# A nanobody against an OsmC family protein

The target, an OsmC family protein from Actinomycetes: MGYAACFGTTLALLGQRGKLRADDAEIDSSVTLIPTDGGRFELGVDLRISLPSVTGEQAVGLVETAHQICPYSNATRGNIDVTLVVNGTRL

The starting nanobody, numbered sequentially rather than by an antibody scheme: QVQLQESGGGLVQAGGSLRLSCAASGRTDSLYAMGWFRQAPGKEREFVATVIFIYDVPVYADFVKGRFTLSRDNAKNMVYLQMNSLKPEDTAVYYCGASSSLSYRFKAGGYDYWGQGTQVTVSS

Backbone model:
Amino acid sequence: MGYAACFGTTLALLGQRGKLRADDAEIDSSVTLIPTDGGRFELGVDLRISLPSVTGEQAVGLVETAHQICPYSNATRGNIDVTLVVNGTRL
Amino acid sequence: QVQLQESGGGLVQAGGSLRLSCAASGRTDSLYAMGWFRQAPGKEREFVATVIFIYDVPVYADFVKGRFTLSRDNAKNMVYLQMNSLKPEDTAVYYCGASSSLSYRFKAGGYDYWGQGTQVTVSS
């Protein structure tokens, strides 16, 4: 689960810069096999992020910024279906 | 209200460089981000680079790949985009945008204020 760990580190670093407490984040990751035509599969990734100390639009903005910076997000963007949920809000 | 004024566009050969500038005036204390988008004919505005003020770091679109550098002068409410190693596919109208939103700052929809745009044309 390198993706979740990397994402959590990115959140913590951004939190330090923005004076937001993000080092208490909890990230649940899952990988899903997605059936395609012809009996093949593709990968989907779900990241569910809980930020207990950051609320509202600030939490959404923080996770979006982390998703733009995180190396795993850069590697998956446009390839793998990645779904982000932060504090119950799907991005 | 916030007004944005771009400058620095023009015609340049592939491999060349341009430096874009954007000045913000008006009620700038309400802004949380300033950045650059671009729009080629027949396409939607595409994120290029932005700075989110509370983090005070520039963030870039993937296609930039180290070729562009965003910088900010807080005292003058200015952002700059240094564009190096320009390619013909960089040809577009470049827009400075400013956002008073706390989220969605990597999409055009998250920006409330726009300049009139400056044309960048890269010939081969």

None of these binders has been made or tested, and all structures and outcomes are computed.

## CDR2 and CDR3 on the target's helices

What does Y55H/L102F/Y104G do to the starting design?

Result: A large predicted loss, with no reliable pose. In CDR2, Tyr55 had packed against the target's Leu14, Gly18, Leu62 and Thr65, a largely nonpolar patch that may suit the smaller, more polar histidine poorly. The CDR3 swaps also alter side chains touching the target's Glu57, Val60 and Glu64, so the cause is unsettled.

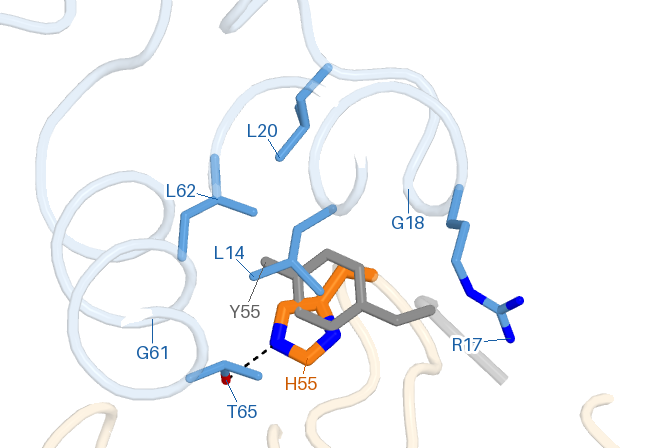
Y55H near the target's Leu14, Gly18, Leu62 and Thr65, with the old side chain gray, the new one orange and target residues blue. Throughout, dashed lines are the polar contacts of just the one model drawn; a bond that most other predictions lack is treated as absent in the text.

How does Y104G fare in a different combination, M34I/Y104G/R105Y?

Result: It ranks better and becomes the working design. Gly104 gives up the tyrosine's packing on the target's Val60 and Glu64 but keeps the backbone hydrogen bond to Glu64. Binder position 105 still only grazes the target, and 34, in CDR1, has no stable contact. The binder's Ile52 now packs on the target's Thr65, perhaps because the loops settle differently.

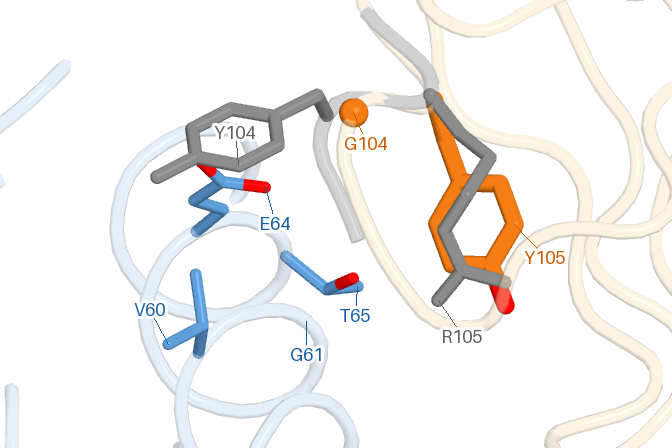
Y104G and R105Y beside the target's Val60, Glu64 and Thr65.

What happens with I54D/S103T/G104H?

Result: The variant ranks far worse and has no dependable pose. Ile54 had rested on the target's Gly18 and Leu20, an unpromising place for a charge. Ser103 had hydrogen-bonded to the target's Glu57 while packing against it and Val60, and threonine's extra methyl may crowd that fit.

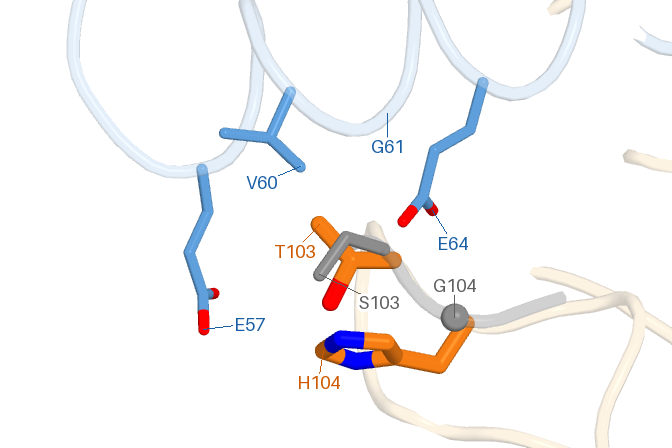
S103T and G104H near the target's Glu57, Val60 and Glu64.

Does V57I/L102T/G104S change the picture?

Result: The ranking is about level, and the working design stays. The binder's Ile57 packs on the target's Arg17, which valine only brushed, while Thr102 keeps contact with the target's Gln58 but loses Glu57. These changes may offset each other. Ser104 retains the backbone bond to the target's Glu64.

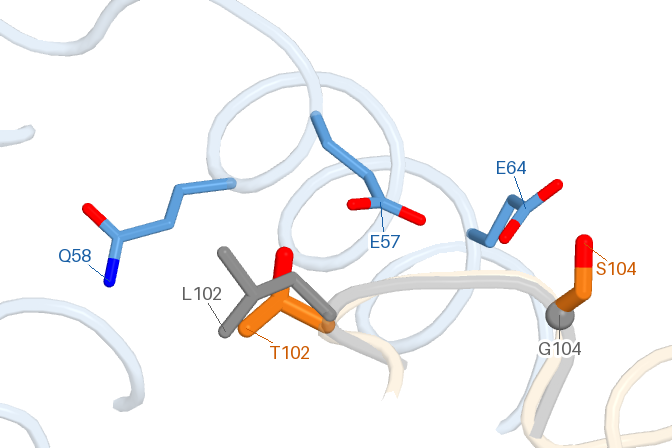
L102T and G104S with the target's Glu57, Gln58 and Glu64.

What follows from Y55R/S101Y/S103T?

Result: The predicted loss is large, and no pose can be trusted. Arginine brings a charge to the leucine-lined patch that held Tyr55. Binder positions 101 and 103 both grow beside the target's Glu57, which could add crowding.

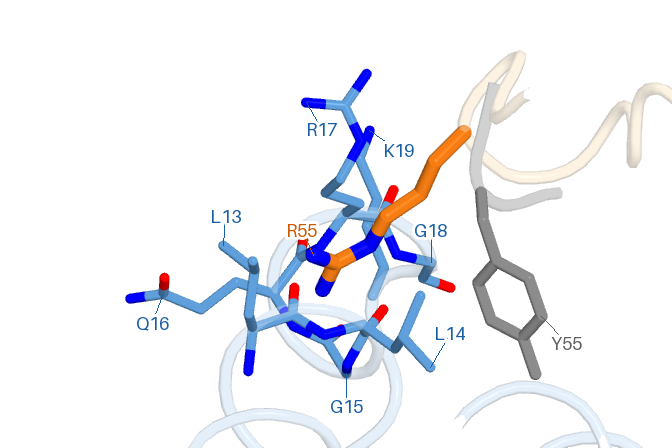
Y55R laid onto the earlier design's pose, near the target's Leu14, Arg17 and Gly18.

How does the interface take I52F/G104R/Y105S?

Result: It ranks far worse, without a credible pose. Ile52 had packed on the target's Thr65, where a rigid ring may not fit. Gly104 had bonded to the target's Glu64 through its backbone, and arginine's opposite charge does not rescue this combination. Tyr105 had little contact to lose.

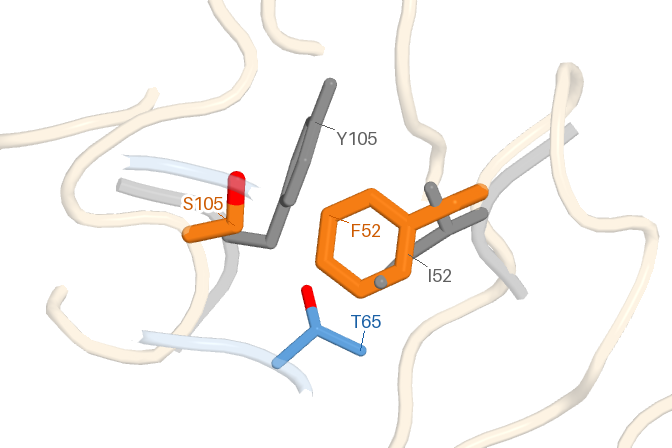
I52F and Y105S around the target's Thr65.

## Around the target's Glu57 and Glu64

What comes of L102I/S103H/Y105R, all in CDR3?

Result: A predicted loss. Ile102 packs on the target's Glu57 and Gln58 as leucine did, and Arg105 remains marginal. His103 still touches the target's Glu57 and Val60 but lacks serine's hydrogen bond to Glu57, the likeliest cost.

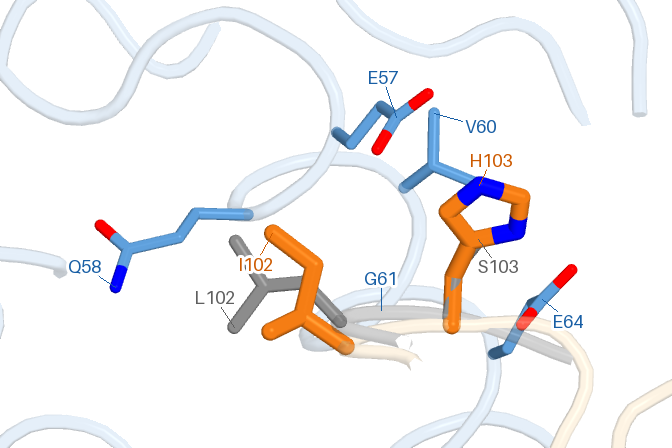
S103H and L102I against the target's Glu57, Gln58 and Val60.

What about Y32K/K107R/A108V, at positions with no stable target contact?

Result: A predicted gain, and this becomes the working design. Arg107 forms a salt bridge with the target's Glu64 that lysine did not, plausibly because its broad guanidinium group meets the carboxylate more readily. Lys32 and Val108 make no lasting contact, though indirect contributions remain possible.

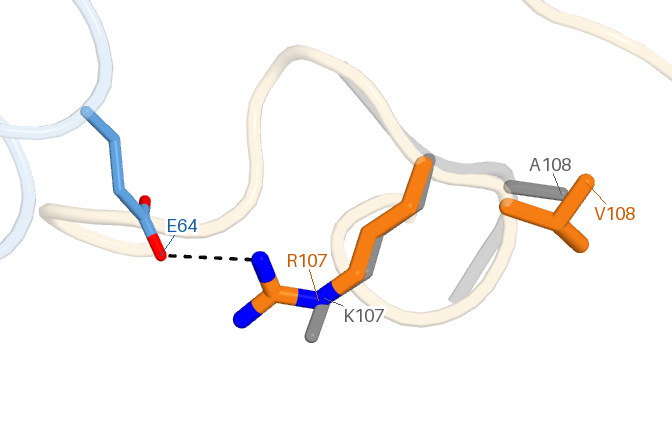
K107R and A108V with the target's Glu64.

Where does S101F/S103P/G104R leave the design?

Result: Far worse in the ranking, with no settled pose. In the working design, Ser103 binds the target's Glu57 through both side chain and backbone, and proline has neither a hydroxyl nor a backbone NH to donate. The added bulk at binder positions 101 and 104 may compound this.

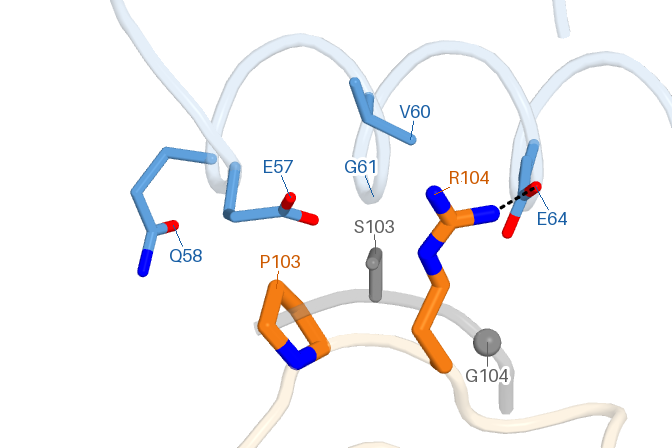
S103P and G104R near the target's Glu57, Val60 and Glu64.

What is the effect of D56T/S103F/R107V?

Result: A large loss is predicted, and the pose becomes uncertain. Phe103 cannot supply serine's side-chain bond to the target's Glu57, nor Val107 the salt bridge to its Glu64, so CDR3 probably loses its hold on both acids. Asp56 had bound the target's Arg17 through the backbone, making that swap harder to judge.

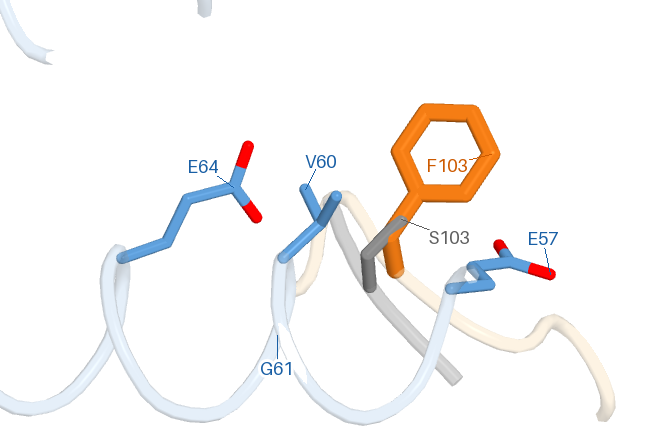
S103F laid onto the earlier design's pose, beside the target's Glu57 and Val60.

How does I52D/F106Y/R107K compare?

Result: It ranks far worse, and no convincing pose emerges. Asp52 puts a charge where isoleucine packed on the target's Thr65. Tyr106 adds a hydroxyl to a ring that lay against the target's Glu64, Thr65 and Gln68, and Lys107 replaces the bridging arginine. Any of these could contribute.

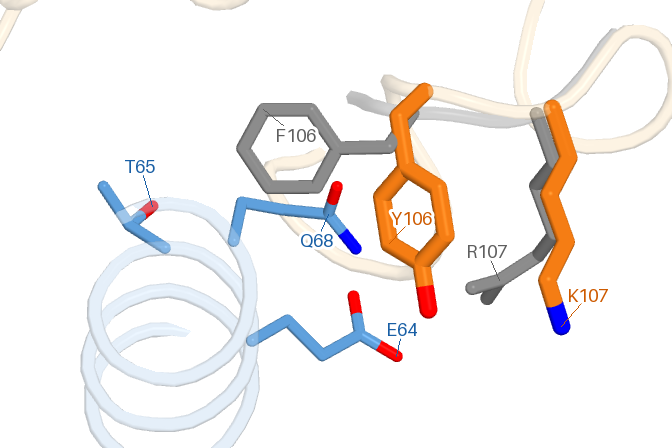
F106Y and R107K by the target's Glu64, Thr65 and Gln68.

## The target's leucine patch and its neighbours

What does I54F/Y55F/D56E do in CDR2?

Result: This variant ranks worse. Phe54 keeps the packing on the target's Gly18 and Leu20, and Phe55 stays on its Leu14, Leu62 and Thr65 but leaves Gly18. Binder positions 55 and 56 both lose their backbone bonds to the target's Arg17, suggesting that the loop has shifted.

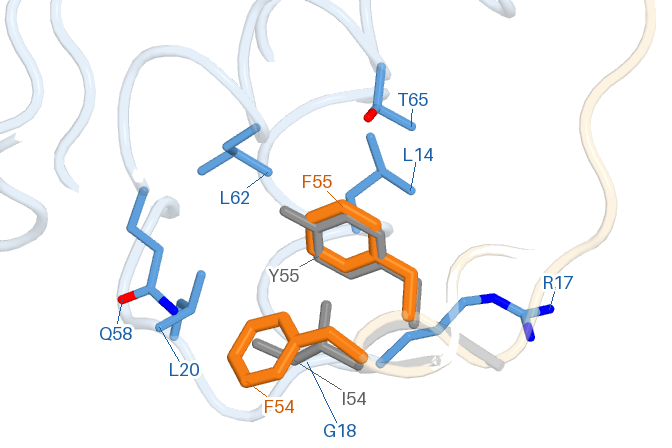
Y55F and I54F among the target's Leu14, Arg17, Gly18, Leu20 and Leu62.

What happens under I54W/S103L/R107K?

Result: The prediction is a large loss, with no reliable pose. Tryptophan may be too big for Ile54's place on the target's Gly18 and Leu20. The other swaps remove the hydroxyl and guanidinium that engaged the target's Glu57 and Glu64, so size alone cannot be blamed.

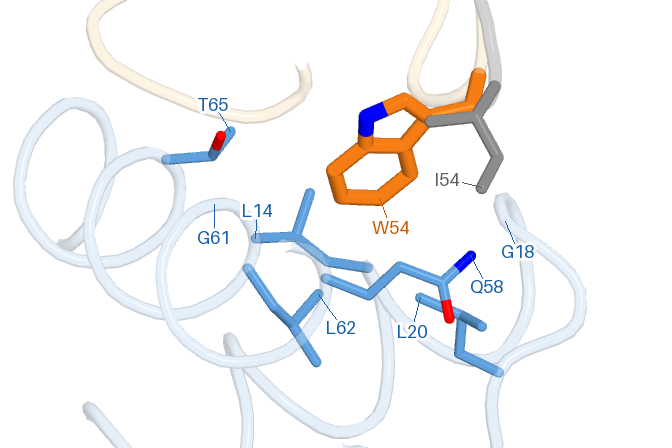
I54W near the target's Gly18, Leu20 and Leu62.

How does Y55H/L102I/F106Q fare?

Result: It ranks far worse and lacks a trustworthy pose. Ile102 kept leucine's contacts earlier, so suspicion falls on the other swaps. His55 and Gln106 put smaller, more polar groups in place of the rings that packed around the target's Thr65.

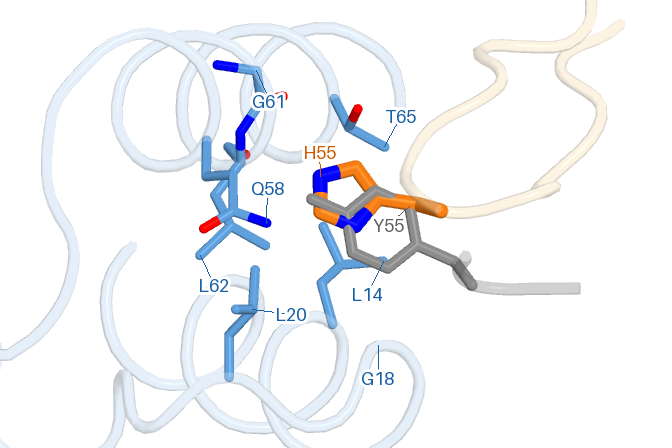
Y55H beside the target's Leu14, Gly18, Leu62 and Thr65.

What changes with P58V/Y105R/R107K?

Result: There is no clear predicted gain or loss, so the working design stands. Binder position 58 stays out of contact and 105 remains peripheral. Lys107 loses the salt bridge to the target's Glu64, and the binder also drops Ile52's packing on Thr65, Tyr60's backbone bond to Gln68 and Asp62's packing on Arg77. The contacts do not explain the level ranking, but the bridge appears dispensable here.

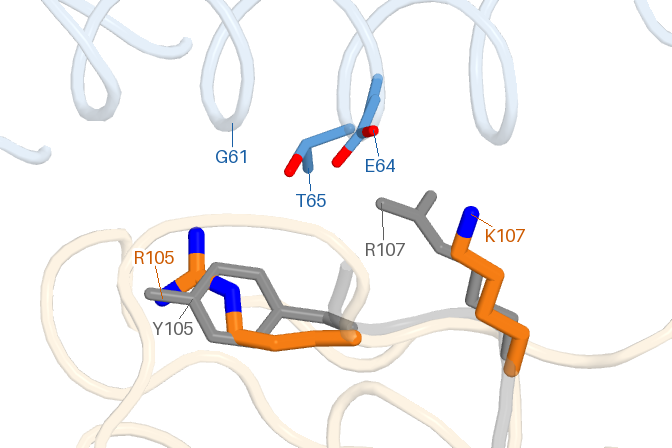
Y105R and R107K near the target's Gly61, Glu64 and Thr65.

What does Y55F/G104K/Y105V bring?

Result: A predicted loss. Phe55 keeps tyrosine's contacts and adds the target's Gly61, Lys104 retains the backbone bond to its Glu64, and Val105 only skims that residue. The binder's Lys32 and Ser101 gain polar links to the target's Glu57, and its Val57 packs on Arg17. However, Ile52's packing and the backbone bonds of Tyr60 and Ser103 disappear, which suggests a shift to a less favorable fit.

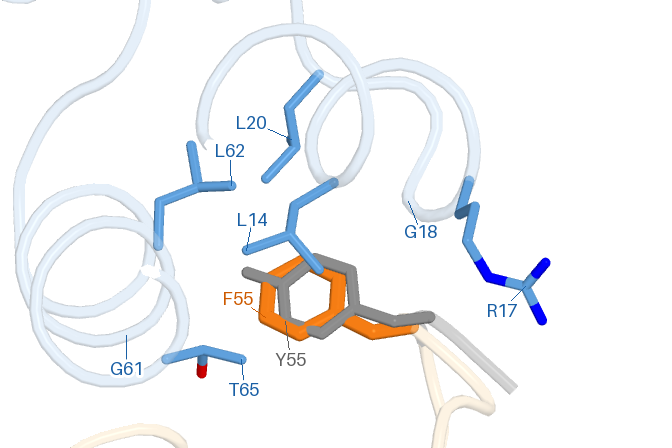
Y55F among the target's Leu14, Gly18, Gly61, Leu62 and Thr65.

How does I54S/D56N/Y105M rank?

Result: Worse than the working design. Asn56 preserves the backbone bond to the target's Arg17, and Met105 stays at the fringe. Ser54 loses the target's Leu20 and only brushes its Arg17 and Gly18, so reduced nonpolar packing is the likely explanation.

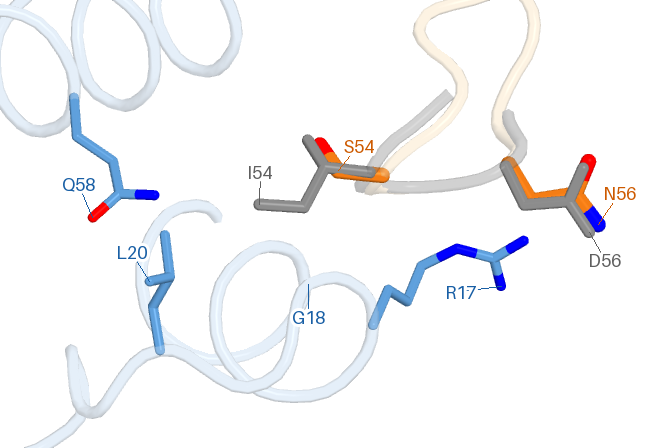
I54S and D56N beside the target's Arg17, Gly18 and Leu20.

## CDR3 along the Glu57 to Gln68 helix

What is the outcome of S103Y/Y105K/F106A?

Result: A large predicted loss, with the pose unresolved. Tyr103 puts a ring in serine's small site by the target's Glu57 and Val60, while Ala106 removes the ring that covered its Glu64, Thr65 and Gln68. Crowding in one place and a gap in the other probably outweigh the peripheral swap at 105.

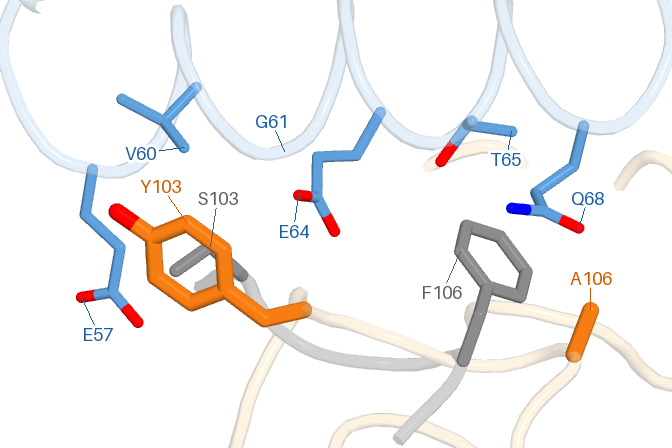
S103Y and F106A along the target's Glu57, Val60, Glu64, Thr65 and Gln68.

What does L102K/S103N/G104N do?

Result: The variant ranks worse. Lys102 touches the target's Glu57 without a salt bridge and loses its Gln58. Asn103 keeps only the packing on the target's Val60, so a polar side chain seems insufficient to reproduce serine's bonds. Asn104 retains the backbone bond to the target's Glu64, but Arg107's bridge to it is gone.

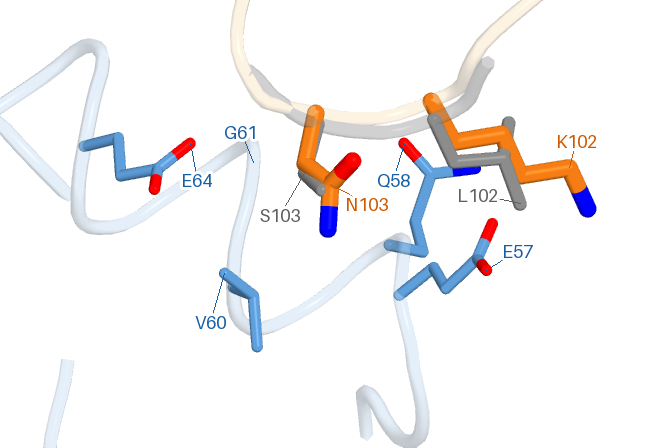
S103N and L102K against the target's Glu57, Gln58 and Val60.

## What this target wants from a binder

The best design overall carries M34I/Y104G/R105Y and Y32K/K107R/A108V. It ranks far better than the start, and its predicted interface is moderately confident.

Final sequence: QVQLQESGGGLVQAGGSLRLSCAASGRTDSLKAIGWFRQAPGKEREFVATVIFIYDVPVYADFVKGRFTLSRDNAKNMVYLQMNSLKPEDTAVYYCGASSSLSGYFRVGGYDYWGQGTQVTVSS

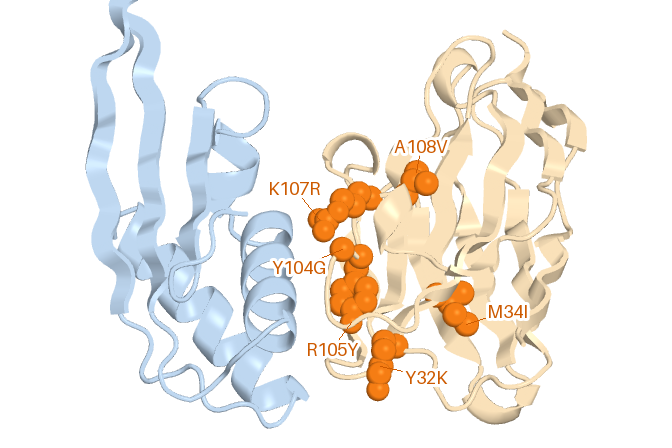
The final complex, with the target pale blue, the binder pale orange and side chains that differ from the start as orange spheres.

Because swaps came in groups, preferences at single positions are inferences. In CDR2, the predictions favor isoleucine at 52 against the target's Thr65, isoleucine at 54 against its Gly18 and Leu20, and Tyr55 on its Leu14 and Leu62 patch. They also favor keeping the backbone bonds from binder positions 55 and 56 to the target's Arg17.

In CDR3, they favor Leu102 on the target's Glu57 and Gln58, the small hydrogen-bonding Ser103 at its Glu57, and Phe106 across its Glu64, Thr65 and Gln68. Position 104 bonds to the target's Glu64 through the backbone, and glycine or serine appears sufficient. Arg107 adds a salt bridge there, although one variant ranks level without it. Position 105 contributes little direct contact.

The binder's Val59, Tyr60 and Asp62 extend the modelled interface to the target's Gln68, Ile69 and Arg77, but were never varied.

The predictions argue against charged or much larger side chains at binder positions 52 and 54, shrinking 54 to serine, and replacing Tyr55, Ser103 or Phe106. Every variant making such a change ranks worse.